# Side-chain swaps in a minibinder against a Neisseria TNase-like protein

A tyrosine in an arginine-flanked loop is the most distinctive residue of this site on the target, a TNase-like domain-containing protein from Neisseria. The binder was a helical minibinder of 72 residues. All structures and binding effects here were computed, and none was measured.

Target sequence: MLTVSVLAGLFFRHPLAVSSRPFACRVIGISDGDTFACLKEGEDKTFVRLFGIDAPERRQPYGKKAKQYLSGQIHGKTVSVVSHGQDRYGRTLGTVFLGRTNINLKMVRSGYAWVYREYTDDAELIGAEEAAKSVKAGLWADPHPINPADYRKQF

Starting binder: MRGRRRNESEILEDAFDFLNQLNKHPEAYRLLRRLYRVRYPDVMNFIFRAARQMSDEEMQRMFEELLRRARQ

Co-folded model of the target and the binder:
């Protein structure tokens, strides 16, 4: 069981650290605070997972708020996606920009997502998380916030 | 109004619920790919199409059957 999780992390060789050109994508649906669907120009639906962050689950405290926050930021808009590859389900692992605003970073800074430290040591994300904690932004107003990864293990 | 009319976001939510269940149960994920001949990069598209065409209850039964068969 634990070996599968570790191997899954090790088998994410599909994020090859290949710097790809960003692609434009019109957001057509928000699943939760770190996952959405969008339409690439001239293509079918693309499913994007915000790389390096982990939003509360939809049924978890602040899950609906995180989804609503992301929706308010990007739904119906055209974003720029920098791909880090695809996960085992074919979702694009992406850093998402609206204009010059880094949406992944904004989710963390505003207190609507955790840094997913199993998959990133990005200092800017970590700093944003610490800043959000220090001012008790969003989910950090909860005195006992539960990491989404731990929440998923219980449900 | 009590319809089966789900908007795109609701369909997406149902698809990701199914994805999350597969993530918890790798054996069901592997069986799904074999039974439906789904290639690795196409899994999310397959799940989304299923969620568009099937009720939430039908999706849940599909997952439960995958899990049951994978454990045998």
């Amino acid at each position: 069981m634990l070996t599968v999780s570790v191997l899954a992390g090790l088998f994410f060789r599909h994020p090859l650290a290949v710097s790809s050109r960003p692609f434009a994508c019109r957001v057509i649906g928000i699943s939760d605070g770190d996952t959405f669907a969008c339409l690439k120009e001239g293509e079918d639906k693309t499913f994007v997972r915000l790389f390096g962050i982990d939003a509360p689950e939809r049924r978890q405290p602040y899950g609906k708020k995180a989804k609503q926050y992301l929706s308010g930021q990007i739904h119906g808009k055209t974003v720029s996606v920098v791909s880090h590859g695809q996960d085992r389900y074919g979702r694009t692992l992406g850093t998402v920009f609206l204009g010059r605003t880094n949406i992944n970073l904004k989710m963390v800074r505003s207190g609507y997502a955790w840094v997913y430290r199993e998959y990133t040591d990005d200092a800017e994300l970590i700093g944003a998380e610490e800043a959000a904690k220090s001012v008790k932004a969003g989910l950090w107003a909860d005195p006992h916030p539960i990491n989404p990864a731990d929440y998923r293990k219980q449900f | 109004m009590r319809g089966r009319r789900r908007n795109e976001s609701e369909i997406l939510e149902d698809a990701f619920d199914f994805l999350n269940q597969l993530n918890k149960h790798p054996e069901a994920y592997r069986l799904l790919r074999r039974l439906y001949r789904v290639r690795y990069p196409d899994v999310m598209n397959f799940i989304f199409r299923a969620a568009r065409q099937m009720s939430d209850e039908e999706m849940q039964r599909m997952f439960e059957e995958l899990l049951r068969r994978a454990r045998q």

Each variant was made from the best design so far, and swaps always refer to the binder. The starting design had no reliable predicted position on the target.

## F16I, Y40R and N45S

F16I, Y40R and N45S, when placed in the starting design, shifted predicted binding unfavorably. The first swap sat in helix 1 and the others in helix 3. Neither design docked convincingly, so contacts could not explain the loss.

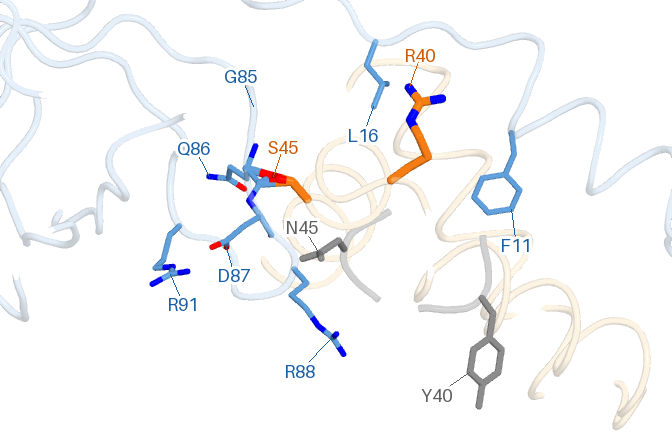
Y40R and N45S, with the old binder overlaid on the new pose, old side chains gray, new ones orange and target residues, including Gln86, Arg88 and Arg91, blue. Dashes in these pictures mark polar contacts in a single prediction; the description keeps to bonds found in a majority of the models.

## E13D, Y40P and F48Y

The short version for E13D, Y40P and F48Y: worse predicted binding. They shortened an acid in helix 1 and put a proline and a tyrosine into helix 3. The placement stayed uncertain, and no single swap could be blamed.

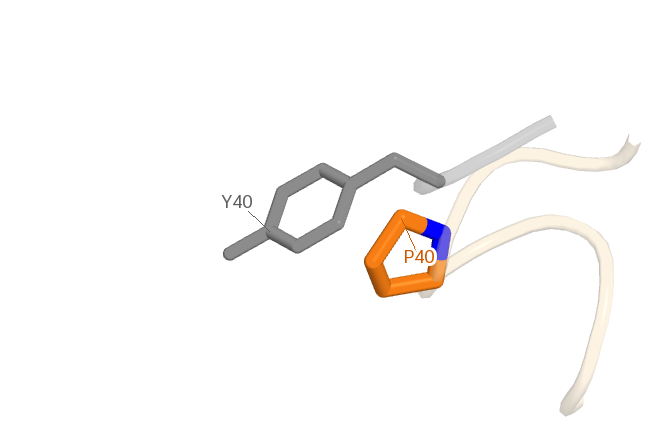
Y40P, with the old binder overlaid on the new pose and no target residue near enough to draw.

## M44E

For the M44E variant, the predicted strength of binding shrank. A hydrophobic side chain in helix 3 became charged, but there was no trustworthy complex to interpret. The starting design stayed.

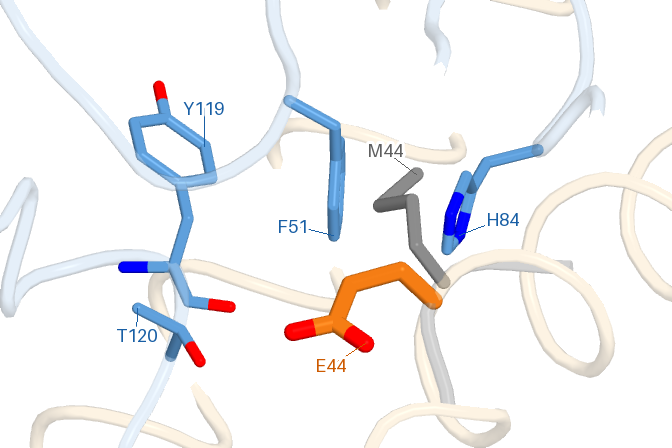
M44E, with the old binder overlaid on the new pose, near target Phe51, His84, Tyr119 and Thr120.

## N23R

The N23R variant was predicted to bind more tightly than the starting design, and it took up a defined position. Arg23, in helix 1, formed a salt bridge with target Glu57 and lay against target Tyr89. Arginine's reach and charge probably outweighed repulsion from the target's nearby Arg91 and Arg152. The swap was kept.

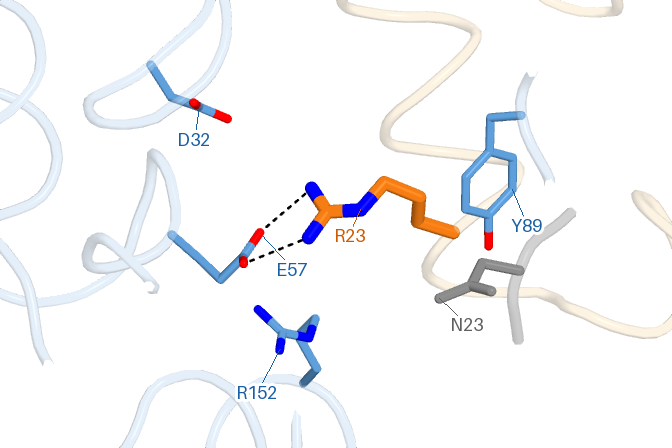
N23R with target Asp32, Glu57, Tyr89 and Arg152.

## F48Y

The outcome of F48Y was a large gain in predicted binding. Phe48, in helix 3, had rested on target Lys45 and Phe47. Tyrosine preserved that packing and added a hydrogen bond to Lys45, while a backbone hydrogen bond appeared between binder Tyr40 and target Gly90. The added hydroxyl may have helped seat the whole helix. F48Y was carried forward.

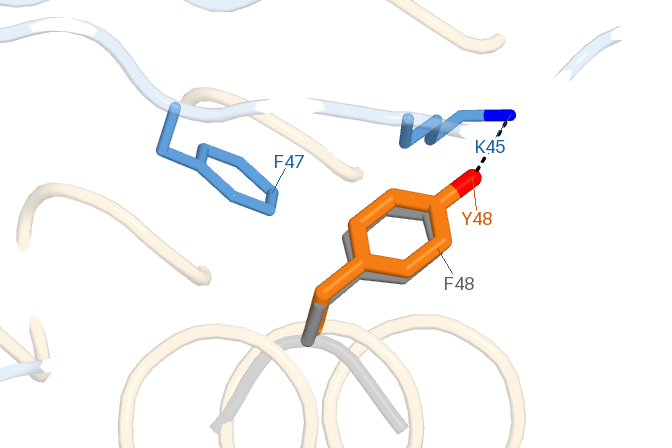
F48Y with target Lys45 and Phe47.

## L12D, F16Y and N20D

L12D, F16Y and N20D, when placed in helix 1, shifted predicted binding sharply for the worse and left no reliable pose. Binder Leu12 had covered target Ile28, Ala37 and Phe47, and binder Phe16 had covered target Ile30, Ser31, Phe36, Ala37 and Phe47. Binder Asn20 had only grazed the surface. Polar groups probably suited this largely hydrophobic patch poorly, though the swaps were not separated.

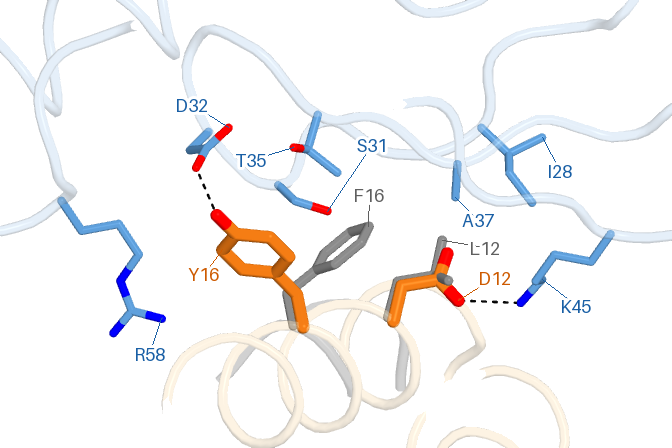
F16Y and L12D with target residues including Ile28, Ser31 and Ala37.

## N20E

The short version for N20E: likely no change in modelled binding. Asn20 had brushed target Ser31 and Arg58. Glutamate formed salt bridges with target Arg58 and Arg59, and binder Asp17 also paired with Arg59. However, the new acid sat near target Glu57, which may have cancelled the benefit. The variant was set aside.

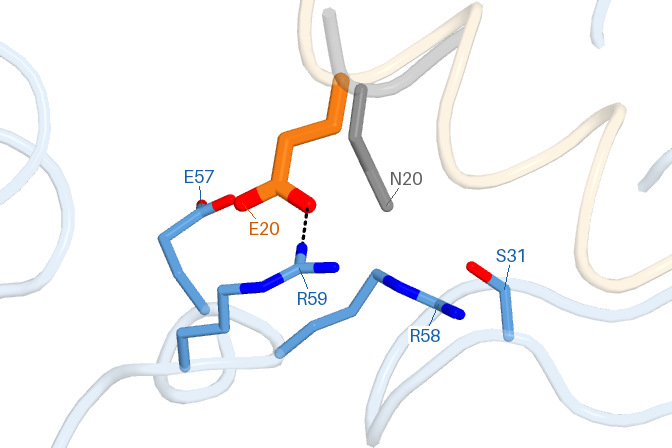
N20E with target Ser31, Glu57, Arg58 and Arg59.

## K24R

For the K24R variant, the predicted strength of binding held about steady. Lys24, in helix 1, had leaned on target Phe155, whereas arginine sat near the like-charged target Arg59. That exchange apparently mattered little, and the best design so far was unchanged.

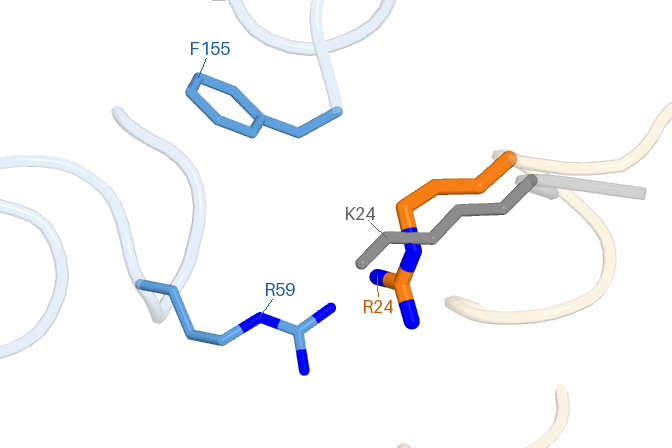
K24R with target Arg59 and Phe155.

## L19V

The L19V variant was predicted to bind far less tightly than the best design so far. Leu19, in helix 1, had reached target Tyr89 and Arg91, but the shorter valine reached only Tyr89. Binder Met44 picked up contact with Arg91, and the backbone bond from binder Tyr40 to target Gly90 disappeared. Leucine's length probably helped hold this region in register.

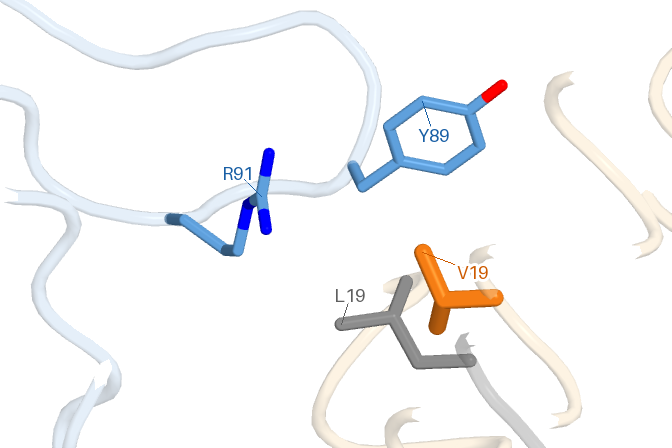
L19V with target Tyr89 and Arg91.

## R49E

The outcome of R49E was a loss of predicted binding. Neither side chain at this helix 3 position touched the target consistently, so the contacts did not explain the cost of reversing the charge.

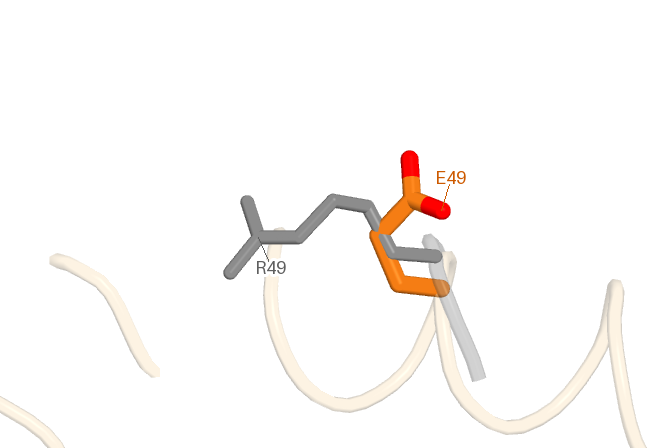
R49E, with no target residue near enough to draw.

## Y40P

Y40P, when placed in the best design so far, shifted predicted binding favorably and was kept. Like tyrosine, proline lay against target Arg88 and made a backbone hydrogen bond with target Gly90, so the contacts offered no explanation. A compact residue may simply have fitted this part of helix 3 better. Both Y40P and F48Y had earlier belonged to a losing combination, a reminder that grouped swaps say little about their members.

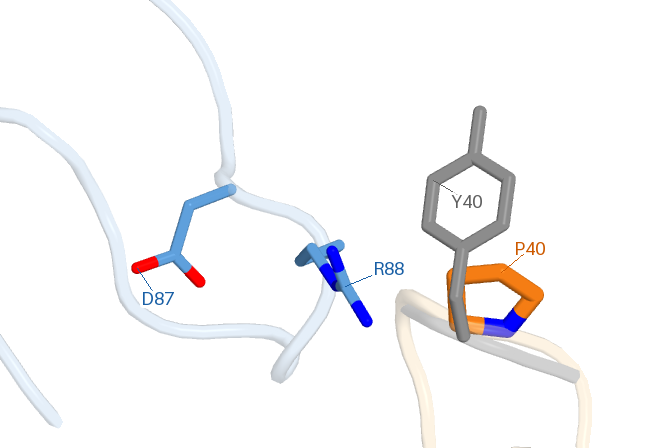
Y40P with target Asp87 and Arg88.

## F16L

The short version for F16L: much worse predicted binding, with no dependable docking. Leucine kept the position hydrophobic but lacked the broad ring that had spread over the target's strands around Ile30, Phe36 and Phe47. Size and shape therefore seemed to matter here.

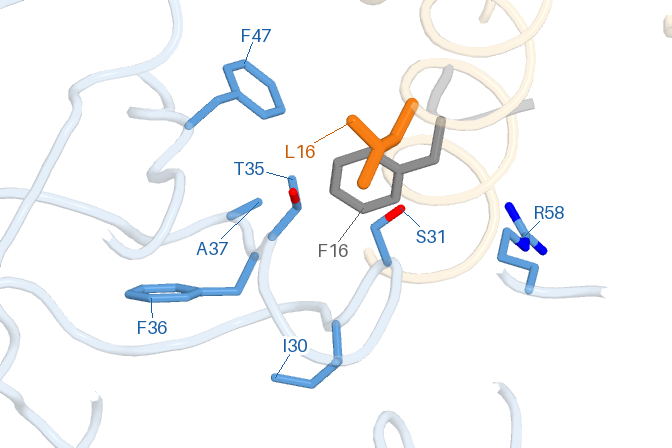
F16L, overlaid on the earlier design's pose, with target residues including Ile30, Phe36 and Phe47.

## G3R, P41G and N45Q

For the variant with G3R, P41G and N45Q, the predicted strength of binding fell. Binder position 3, in a loop, made no lasting contact either way. In helix 3, position 41 still only skimmed target Gln86 and Gly90, while Gln45 turned light contact into a hydrogen bond to the target's Lys45 backbone and packing against its Phe47. Those contacts did not account for the loss, although glycine's flexibility may have contributed.

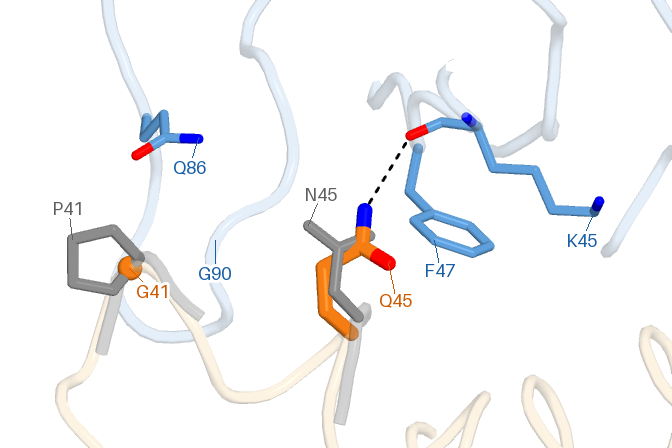
N45Q and P41G with target Lys45, Phe47, Gln86 and Gly90.

## N20E, R23E and Y29G

The variant with N20E, R23E and Y29G was predicted to bind far less tightly than the best design so far, and its placement became uncertain. R23E put an acid where arginine had paired with target Glu57. Y29G removed a helix 2 ring that had lain on target Arg88 and Tyr89 and hydrogen-bonded to the Arg88 backbone. Either could have hurt, whereas N20E alone had been neutral.

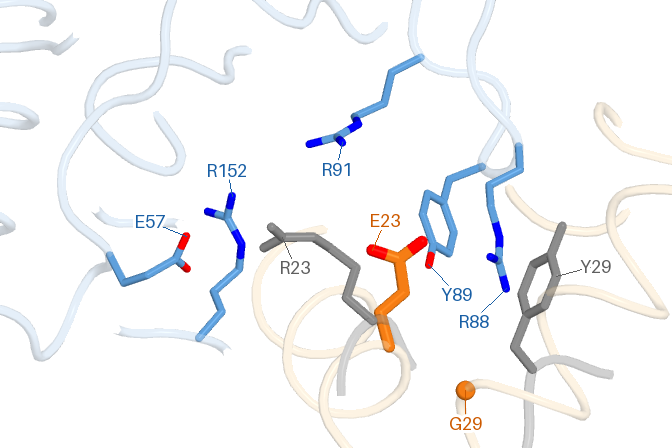
R23E and Y29G, overlaid on the earlier design's pose, with target residues including Glu57, Arg88 and Tyr89.

## N20E, Y29G and D42Q

The outcome of N20E, Y29G and D42Q was a large loss of predicted binding. Even with Arg23 intact, the binder found no settled position. Its Asp42, in helix 3, had made no steady contact, so losing Tyr29's hold on the target loop was the likeliest cause, though Y29G was never tested alone.

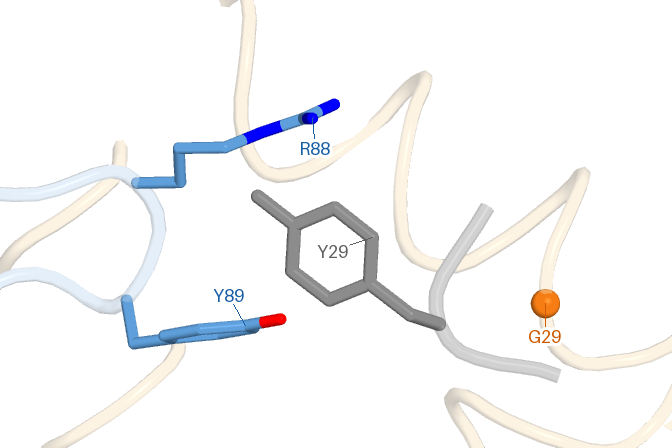
Y29G with target Arg88 and Tyr89.

## N20E, K24R and R30E

N20E, K24R and R30E, when placed in the best design so far, shifted predicted binding favorably, and all were kept. Glu20 again bridged to target Arg58 and Arg59, close to Glu57. Binder Lys24 had by then no stable contact, whereas Arg24 lay against target Phe155 and hydrogen-bonded to its backbone. Position 30, in helix 2, stayed out of steady contact, and binder Phe16 lost touch with target Ala37. Since N20E and K24R had each been neutral earlier, the gain could have come from their pairing, from R30E or from the Pro40 background.

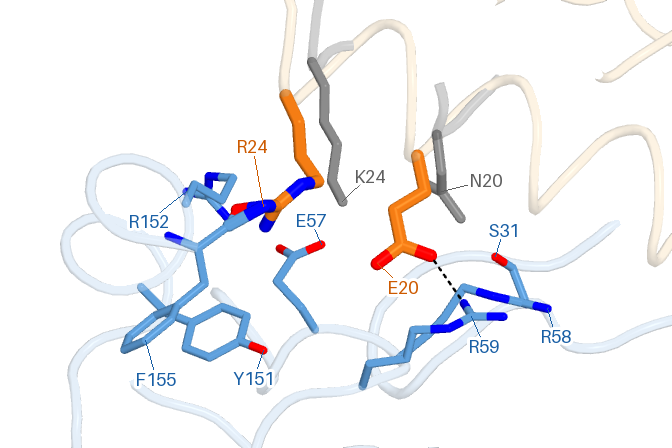
N20E and K24R with target residues including Glu57, Arg58, Arg59 and Phe155.

## V43E

The short version for V43E: far worse predicted binding. Glutamate at this helix 3 position still touched target Tyr89, as valine had. However, binder Tyr29 and Pro40 stopped packing against target Arg88, and Pro40 lost its backbone bond to target Gly90. A charge in place of a small hydrophobic group probably disturbed the fit around the loop.

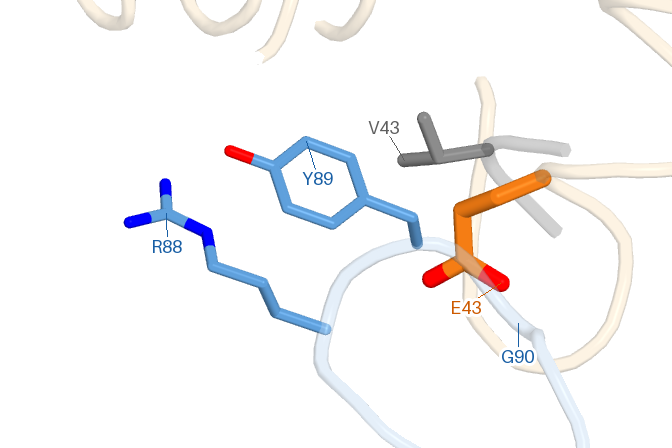
V43E with target Arg88, Tyr89 and Gly90.

## P40V

For the P40V variant, the predicted strength of binding stayed about the same, and proline was retained. Valine still met target Arg88 but lost the backbone bond to target Gly90. Binder Tyr29 no longer packed against Arg88, and binder Met44 traded a backbone bond with target Tyr89 for contact with target Arg91. Those backbone bonds thus appeared dispensable here.

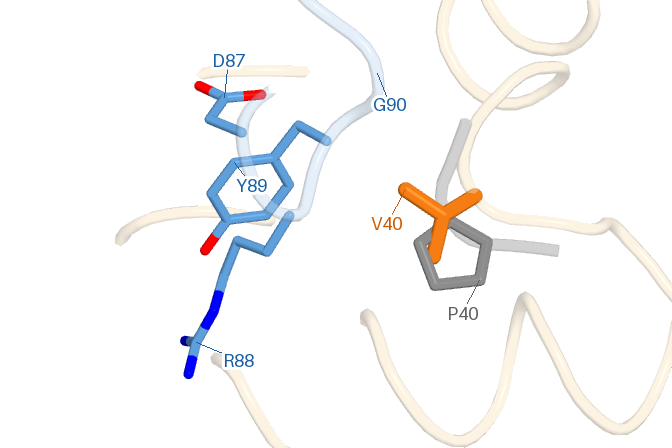
P40V with target Asp87, Arg88, Tyr89 and Gly90.

## The best design and what the target wants

The best design overall carried N20E, R30E, N23R, K24R, Y40P and F48Y, and was predicted to bind far better than the start, with a confidently modelled interface.

Final binder: MRGRRRNESEILEDAFDFLEQLRRHPEAYELLRRLYRVRPPDVMNFIYRAARQMSDEEMQRMFEELLRRARQ

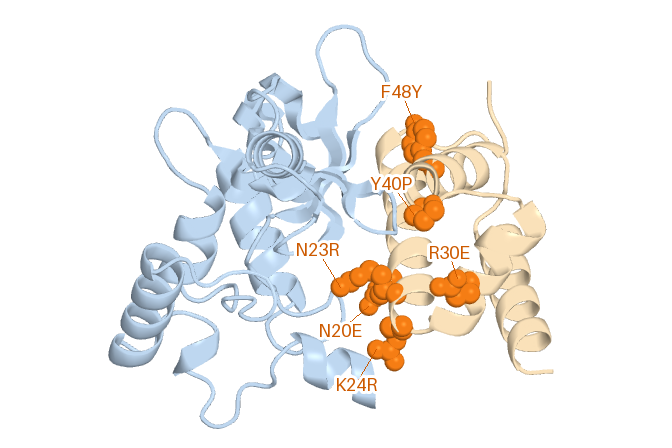
The whole final complex, with the target pale blue, the binder pale orange and side chains that differ from the start as orange spheres.

On the target's strands, the predictions favored hydrophobic cover from binder Leu12 and especially the full ring of Phe16. Beside target Lys45 and Phe47 they preferred tyrosine at binder position 48, although its hydrogen bond was absent from the final model. Around the target's Tyr89 loop they favored binder Leu19, Tyr29 and Val43, with a compact proline or valine at 40 and Met44 reaching over to target Phe47.

Among charges, the clearest preference was for binder Arg23 opposite target Glu57. The favored design also faced the target's basic residues with binder acids: Glu8 to Lys45, Glu13 to Arg58 and Lys67, and Asp17 and Glu20 to Arg58 and Arg59. Added salt bridges did not guarantee a gain, however.

The predictions argued against shrinking binder Phe16 or Leu19 and against acids at positions 43 and 49. Less certainly, since the evidence came from grouped swaps, they also disfavored removing the binder's Tyr29, reversing its Arg23 charge or putting polar groups on the target's hydrophobic patch.